# Side-chain swaps in a minibinder against GrpE

Target, the nucleotide exchange factor GrpE from an unclassified Sphaerospermopsis (possibly a single domain): MIKRVSIVRHKLISRFNQGVRSQEWGFSTAKPYPVDVIAKALRALLDYLENNPNPSPEFIERLPRSVSAVNRKFLSVLGKRQLIPIELESQEPDFNLCRVVDREERTDVPDQTITKIVRRGFRWGEKIIRPKEVITAKPVV

Starting minibinder, 72 residues: EEEEEEEEEEEEELIEQLKEVVETVGDKMEEAFDKVMEAIKSGASNSEIVAAAKDYIKVVLDAIEKDHDILQ

This is the structural model for those sequences.
């Protein structure tokens, strides 16, 4: 029983980690994972901000770019582990990938056009972990 | 038989962990990210922008801690 549980966890974890190693670095088991690099940098940044409550205007100007880079890197880490945001190729919902959570009256787009993303969807490989939650247009009565 | 049942239980556990990751990254991080961008866009004070940035950093660090096994 314990051996079988360990084998299954090992298979799942091994498949998960394999994508990271094959895509980023050749091989070095001593290298930190990307999420640890992100965490270390963020702890340093947090410490800086706690000790510097009035950072320079140049620092403030760079924040949008820095925060966006952290977001993109974190999503990239998830993607290497096959956890990927669901992206739609059109403005019409694919009901295999989307859940319509509300409808709103619109006159500028066709009926059933996606007008808002309420919540991102995610898939793990081919499995839907959570559908994309959207609002679609309905005609004005 | 018994091995298949245990594999299904382990896969279900992994899927539940992935749902938590989705909530921390897909929801909490996005909300905190948007608050940073809104503060900057609206011309909030530097102290308000710094506070939003610190909150975003804490949300990301919390996500890394909670989802450590999945993210490594």

The binder laid two helices across a largely hydrophobic site. Helix 1 ran from the target's strand residues L83, F122, W124 and I129 toward the helix bearing P64, V67, N71 and F74. Helix 2 returned along the target's L46, L42, A39 and V35, ending near its R81.

All structures and outcomes were computed rather than measured, with each effect taken from a comparison of predicted interfaces. Each candidate was made from the best design so far, called the parent, and ranked against it. Swap positions always refer to the binder.

## Helix 1 and the chain ends

The first candidate combined E to L at position 10 with V to S at position 21, and it ranked lower than the starting design. Position 10 had no stable contact in either form. Valine 21 had rested against the target's L83, whereas serine did not. Losing that nonpolar contact may have been the cost, though the swaps were not tested separately.

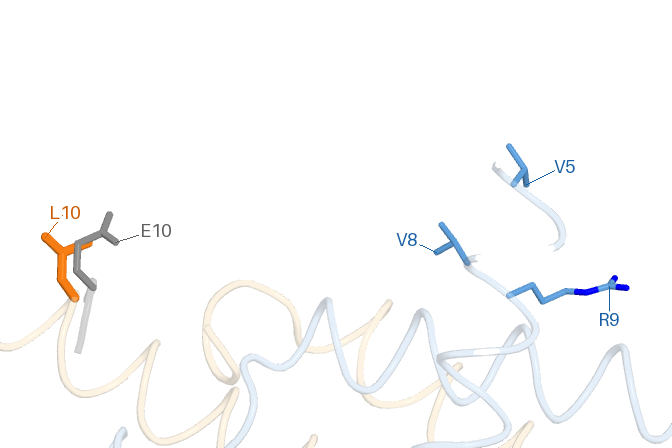
E to L at position 10, with the old side chain in gray, the new one in orange and target residues V5, V8 and R9 in blue. Only one of the repeated predictions is pictured each time, with dashes for its possible hydrogen bonds; only those that persist from model to model count as bonds in the text.

Swapping V to M at position 21 and G to W at position 26 left the ranking about level. Tryptophan reached the target's F74, L75 and F122, far more surface than glycine had covered. However, methionine gave up the target's L83 and only grazed L78, which the binder's V25 no longer touched. Gains and losses may have offset each other.

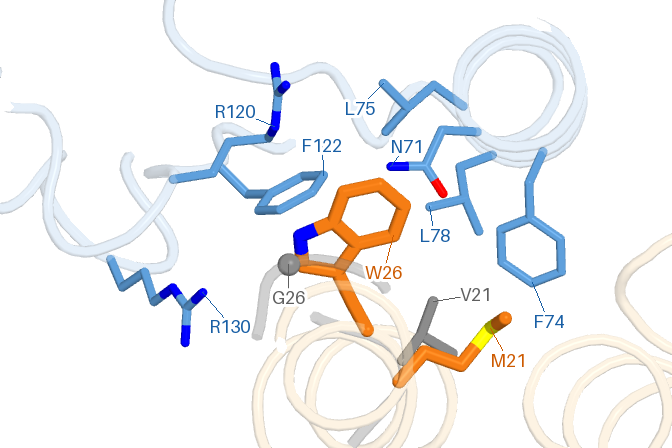
G to W at position 26 and V to M at position 21, with target residues including F74, L75, L78 and F122.

On its own, L to F at position 71 made no appreciable difference. The ring kept leucine's contacts with the target's V35 and F74 and added L78, while the backbone hydrogen bond to R81 remained. Elsewhere, the binder's V21 parted from the target's L83.

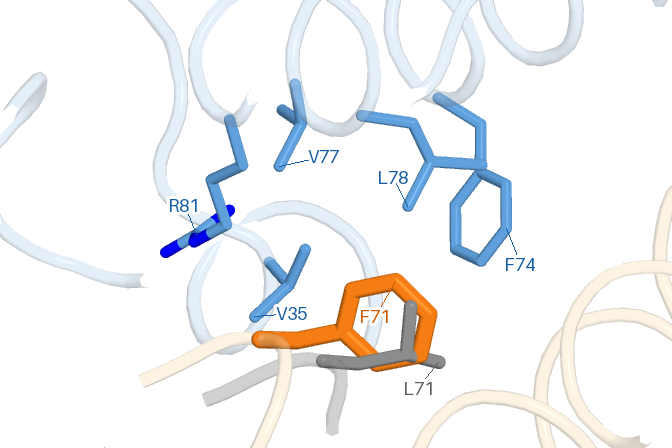
L to F at position 71, with target residues V35, F74, V77, L78 and R81.

Paired with E to N at position 1, L to F at position 71 ranked higher, and this candidate became the parent. Here the ring lay against the target's F16, V35 and L78, without the F74 contact or the bond to R81. The binder's V22 and V25 gained the target's I129 and F122, respectively. Position 1 made no lasting contact in either form, so why the pair outperformed the single swap remained unclear.

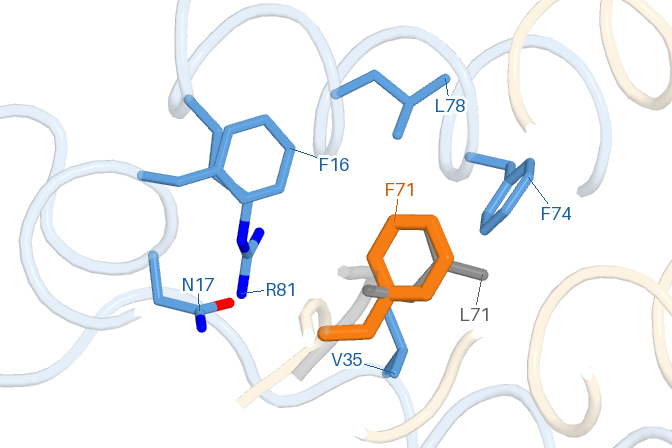
L to F at position 71, with target residues including F16, V35, F74 and L78.

## The target's helical face

A candidate with M to Y at position 37 and L to T at position 61 ranked below the new parent. Tyrosine kept the target's P64 but lost V67. Leucine 61 had spanned the target's A39, L42 and R43, whereas the shorter, more polar threonine reached only L42. Thinner packing at either site could have been responsible.

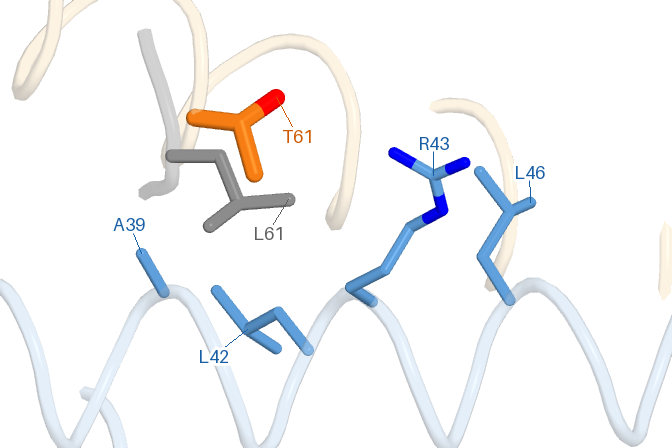
L to T at position 61, with target residues A39, L42, R43 and L46.

The ranking held roughly steady after M to V at position 37 and I to A at position 57. Valine lost methionine's contacts with the target's P64 and V67, and alanine kept L42 while giving up L45. The longer side chains therefore seemed dispensable, at least in this combination.

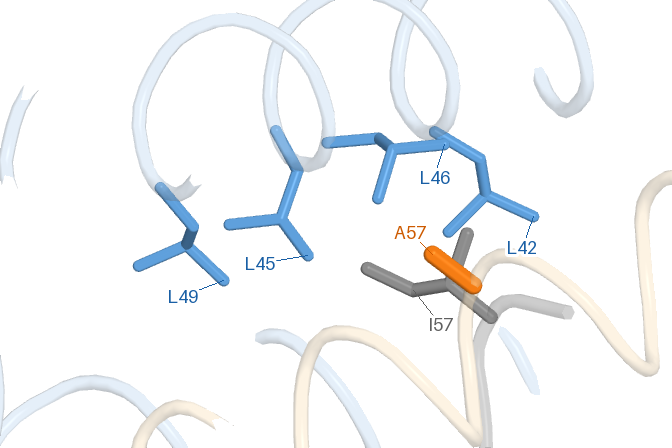
I to A at position 57, with target residues L42, L45, L46 and L49.

Combining I to L at position 49 with F to L at position 71 also produced a near tie. Leucine 49 only brushed the target's I60 and L63, where isoleucine had sat firmly against I60. Leucine 71 kept the target's V35 and L78 and exchanged F16 for F74, suggesting that this patch accepted either hydrophobic residue. The parent retained F71.

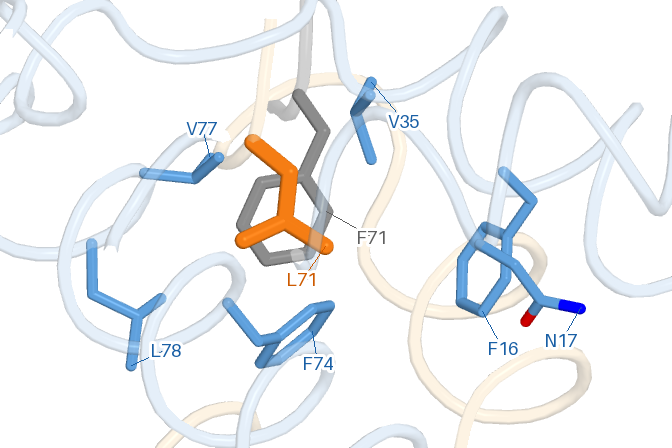
F to L at position 71, with target residues including F16, V35, F74 and L78.

## Helix 1 beside the target's strands

The single swap V to I at position 25 ranked lower. Valine had nestled among the target's F74, L78 and F122, but isoleucine held no consistent contact. The binder's Y56 also lost its hydrogen bond to the backbone of the target's N71. The slightly larger side chain may have fitted poorly enough to shift the binder.

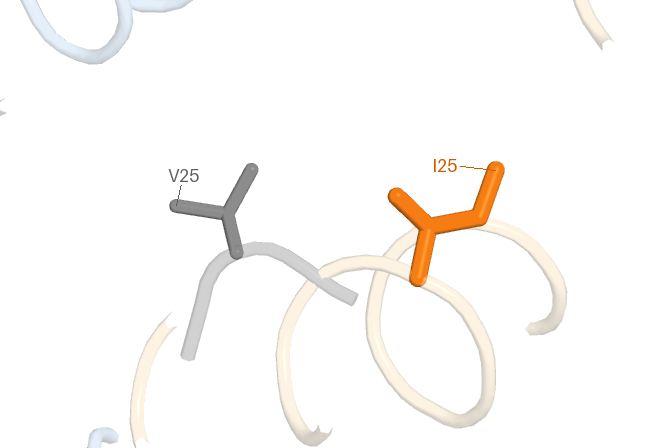
V to I at position 25, with the old binder laid onto the new pose and no target residue near enough to draw.

With E to D at position 6 and L to M at position 18, the design fell below the parent. The shorter aspartate lost glutamate's salt bridge to the target's R4. Methionine stayed on the target's W124 and I129 but traded F16 for L83. Despite some new contacts elsewhere, the binder's V25 left the target's F122, and its Y56 lost the bond to the target's N71. Neither swap could be singled out.

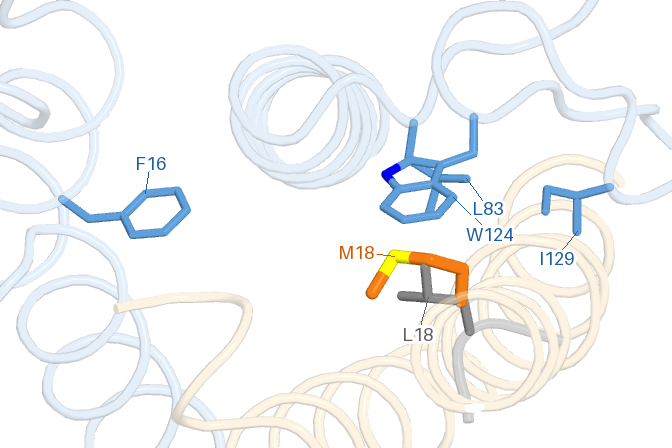
L to M at position 18, with target residues F16, L83, W124 and I129.

## Along helix 2

Swapping N to T at position 46 and I to A at position 57 raised the ranking, and both changes were carried forward. Position 46 moved from the target's I60 to P55 in the adjoining loop, alanine again kept only L42, and the binder's Q72 regained the target's Y33. Alanine had earlier been part of a neutral pair, which hinted at a role for threonine, but threonine was never introduced alone.

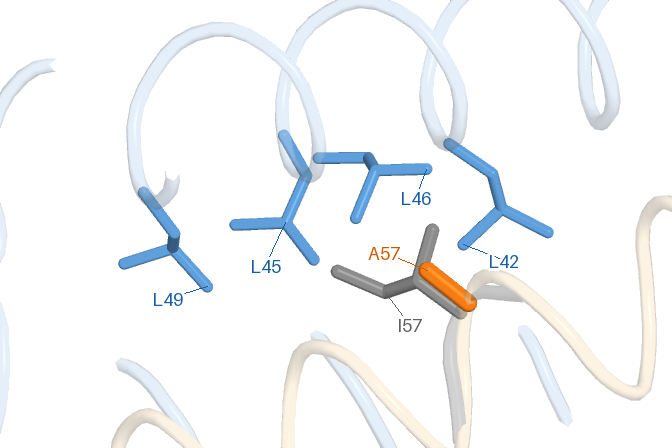
I to A at position 57, beside target residues L42, L45, L46 and L49.

A lone swap of V to Y at position 60 ranked lower. Tyrosine preserved valine's contacts with the target's L42 and F74 and formed a hydrogen bond to N71. Meanwhile, the binder's Y56 lost its own bond to that asparagine, and its V25 and T46 lost the target's L78 and P55. The bulky ring appeared to displace an existing polar partner and loosen packing elsewhere.

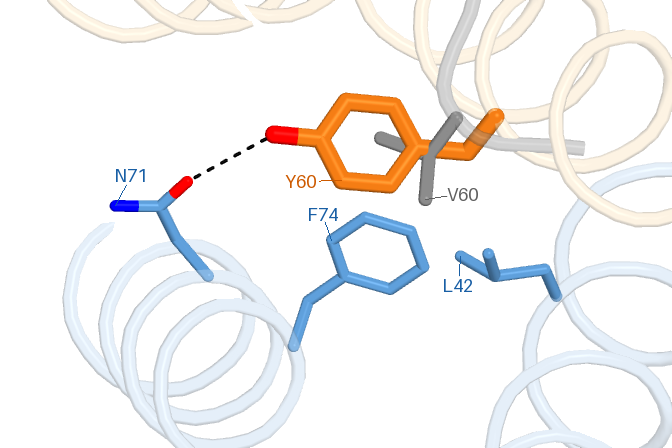
V to Y at position 60, with target residues L42, N71 and F74.

The candidate carrying E to F at position 10 and Q to E at position 72 ranked alongside the parent. Phenylalanine gave a previously unengaged position contacts with the target's V5, V8, R9 and L12. Glutamate 72 only skimmed the target's I13, N17 and Y33, whereas glutamine had leaned on Y33 and made a backbone hydrogen bond to R81. The added hydrophobic contact came with no net gain.

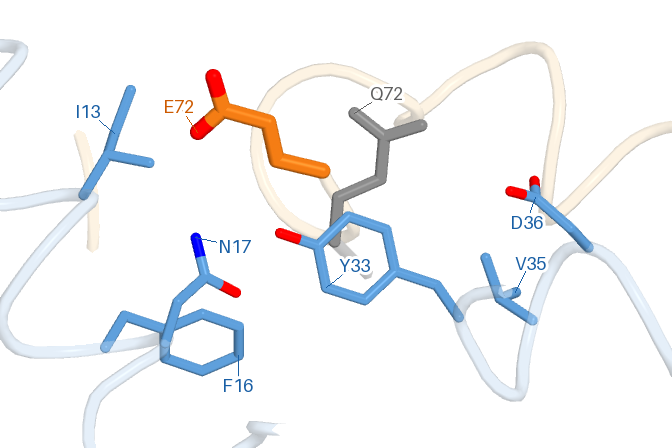
Q to E at position 72, with target residues including I13, N17, Y33 and D36.

Together, L to N at position 18 and I to E at position 64 ranked far lower. Asparagine kept the target's W124 but exchanged I129 for L83. Glutamate kept the target's A39 and formed a salt bridge with R43, yet it lost V35 and F74 and brought its negative charge close to D36. Both swaps put polar groups on nonpolar surface, which probably cost more than the salt bridge returned.

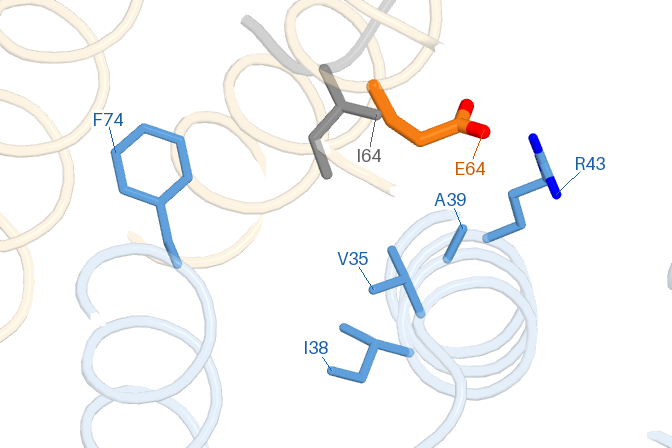
I to E at position 64, with target residues V35, I38, A39, R43 and F74.

Swapping V to K at position 60 and Q to R at position 72 also lowered the ranking sharply. Lysine kept the target's L42 and F74, added V70 and hydrogen-bonded to N71. Arginine lost the target's Y33 and the backbone bond to R81, remaining only marginally in touch with that residue. Burying lysine's charge among hydrophobic side chains was a plausible penalty, although the terminal swap may have contributed.

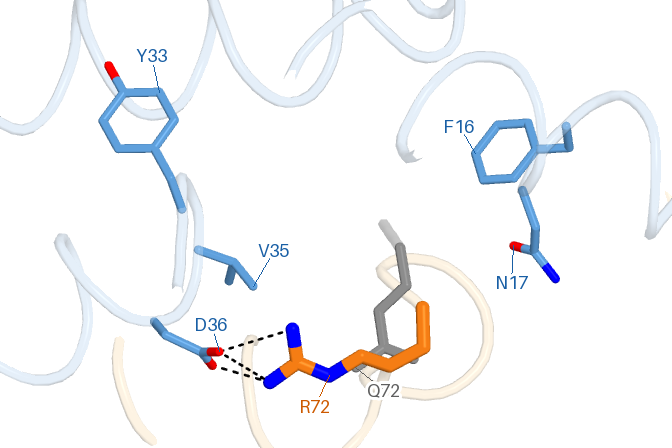
Q to R at position 72, with target residues F16, N17, Y33, V35 and D36.

The pairing of T to N at position 46 with L to F at position 61 ranked lower. Position 46 returned from the target's P55 to I60. Phenylalanine retained the target's A39, L42 and R43 and added L46, but the binder's K58 lost its own contact with L46. The result could have reflected crowding by the ring, the removal of threonine, or both.

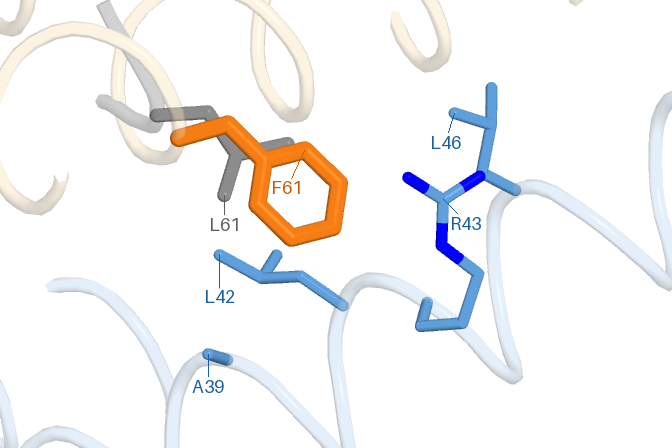
L to F at position 61, with target residues A39, L42, R43 and L46.

## Hydrophobic contacts and their polar borders

Little changed in rank with F to V at position 33 and E to D at position 65. Valine held the target's V67 and N71 but not S68, and aspartate lost glutamate's salt bridge to R43. The binder's Y56 also came away from the target's N71, while its A53 gained the target's L63. The contacts did not explain why these losses were tolerated.

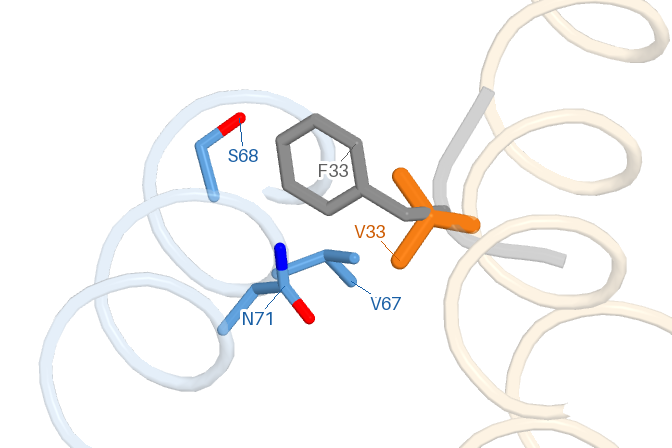
F to V at position 33, with target residues V67, S68 and N71.

The swap K to R at position 19 was essentially neutral. Both long, positively charged side chains lay against the target's I129, and no other contacts changed.

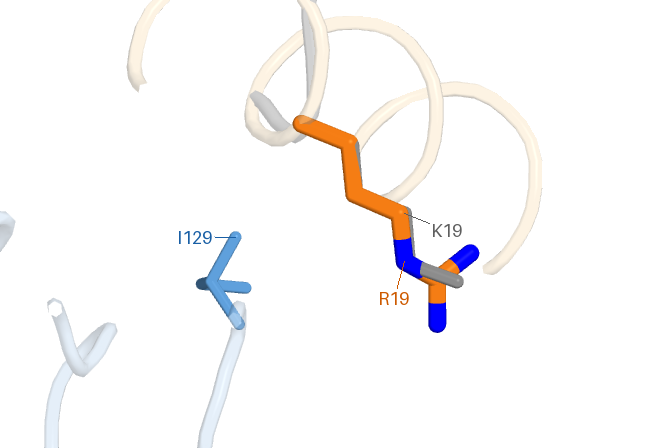
K to R at position 19, with target residue I129.

Changing V to L at position 21 ranked higher and gave a new parent. Both residues made only glancing contact with the target's L78 and L83. Elsewhere, the binder's V25 lost the target's F74, and its Q72 lost the backbone bond to the target's R81. The gain belonged to this swap alone, but the contacts did not account for it. Leucine's greater preference for helices was one possible reason.

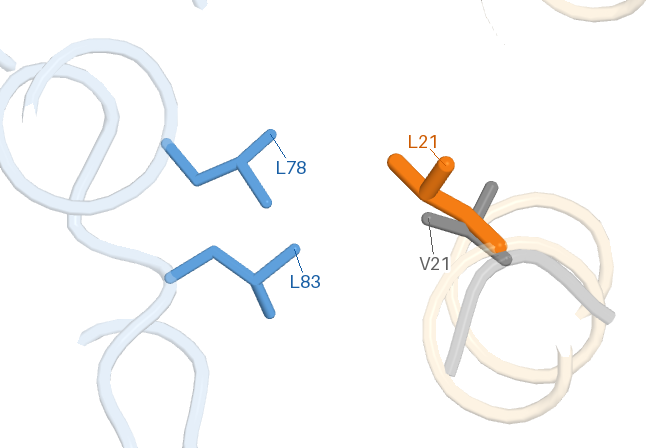
V to L at position 21, with target residues L78 and L83.

A candidate with F to N at position 33 and I to F at position 64 ranked far below the parent. Asparagine kept the target's V67 but lost S68 and N71. Phenylalanine 64 stayed on the target's V35 and A39 but, despite its size, lost F74. A poorly fitting ring at position 64 and reduced hydrophobic cover at position 33 were both plausible causes.

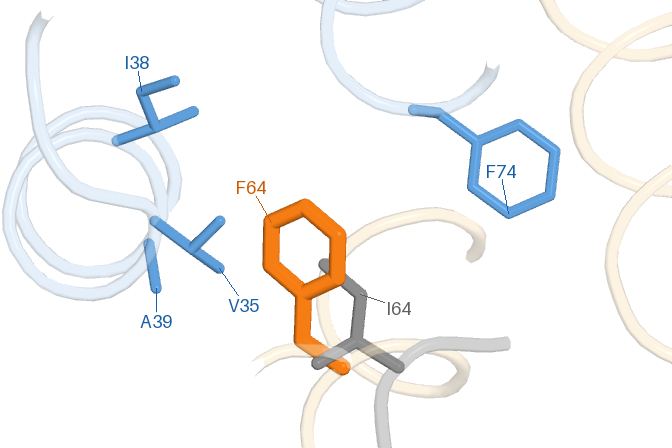
I to F at position 64, with target residues V35, I38, A39 and F74.

## The whole interface

The best design overall: NEEEEEEEEEEEELIEQLKELVETVGDKMEEAFDKVMEAIKSGASTSEIVAAAKDYAKVVLDAIEKDHDIFQ

This design ranked far higher than the start, and its interface was predicted with confidence. It carried E to N at position 1, V to L at position 21, N to T at position 46, I to A at position 57 and L to F at position 71.

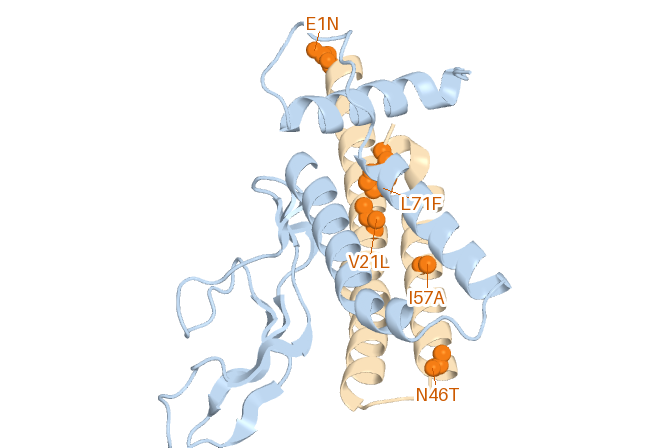
The final complex, with the target in pale blue, the binder in pale orange and side chains that differ from the start as orange spheres.

The predictions favored a binder with closely fitted aliphatic side chains around the target's L42, F74 and L78. The clearest cases were the binder's V25 and V60, where a larger residue alone lowered the ranking. Paired swaps also supported keeping L18 against the target's W124 and I129, L61 against its A39 and L42, and I64 against its V35 and F74. The binder's V22 and M29 extended this hydrophobic surface but were never varied. Nor were Y56, which hydrogen-bonded to the target's N71, and D27, which formed salt bridges with its R119 and R130.

Around that core, the predictions favored leucine at position 21 and threonine at 46 together with alanine at 57. Position 71 accepted leucine or phenylalanine, position 33 phenylalanine or valine, and position 19 lysine or arginine. They disfavored extra bulk at positions 25 and 60 and, on the evidence of paired swaps, aromatic rings at 61 and 64 and polar or charged residues at 18, 33, 60, 61 and 64, even where a new hydrogen bond or salt bridge formed.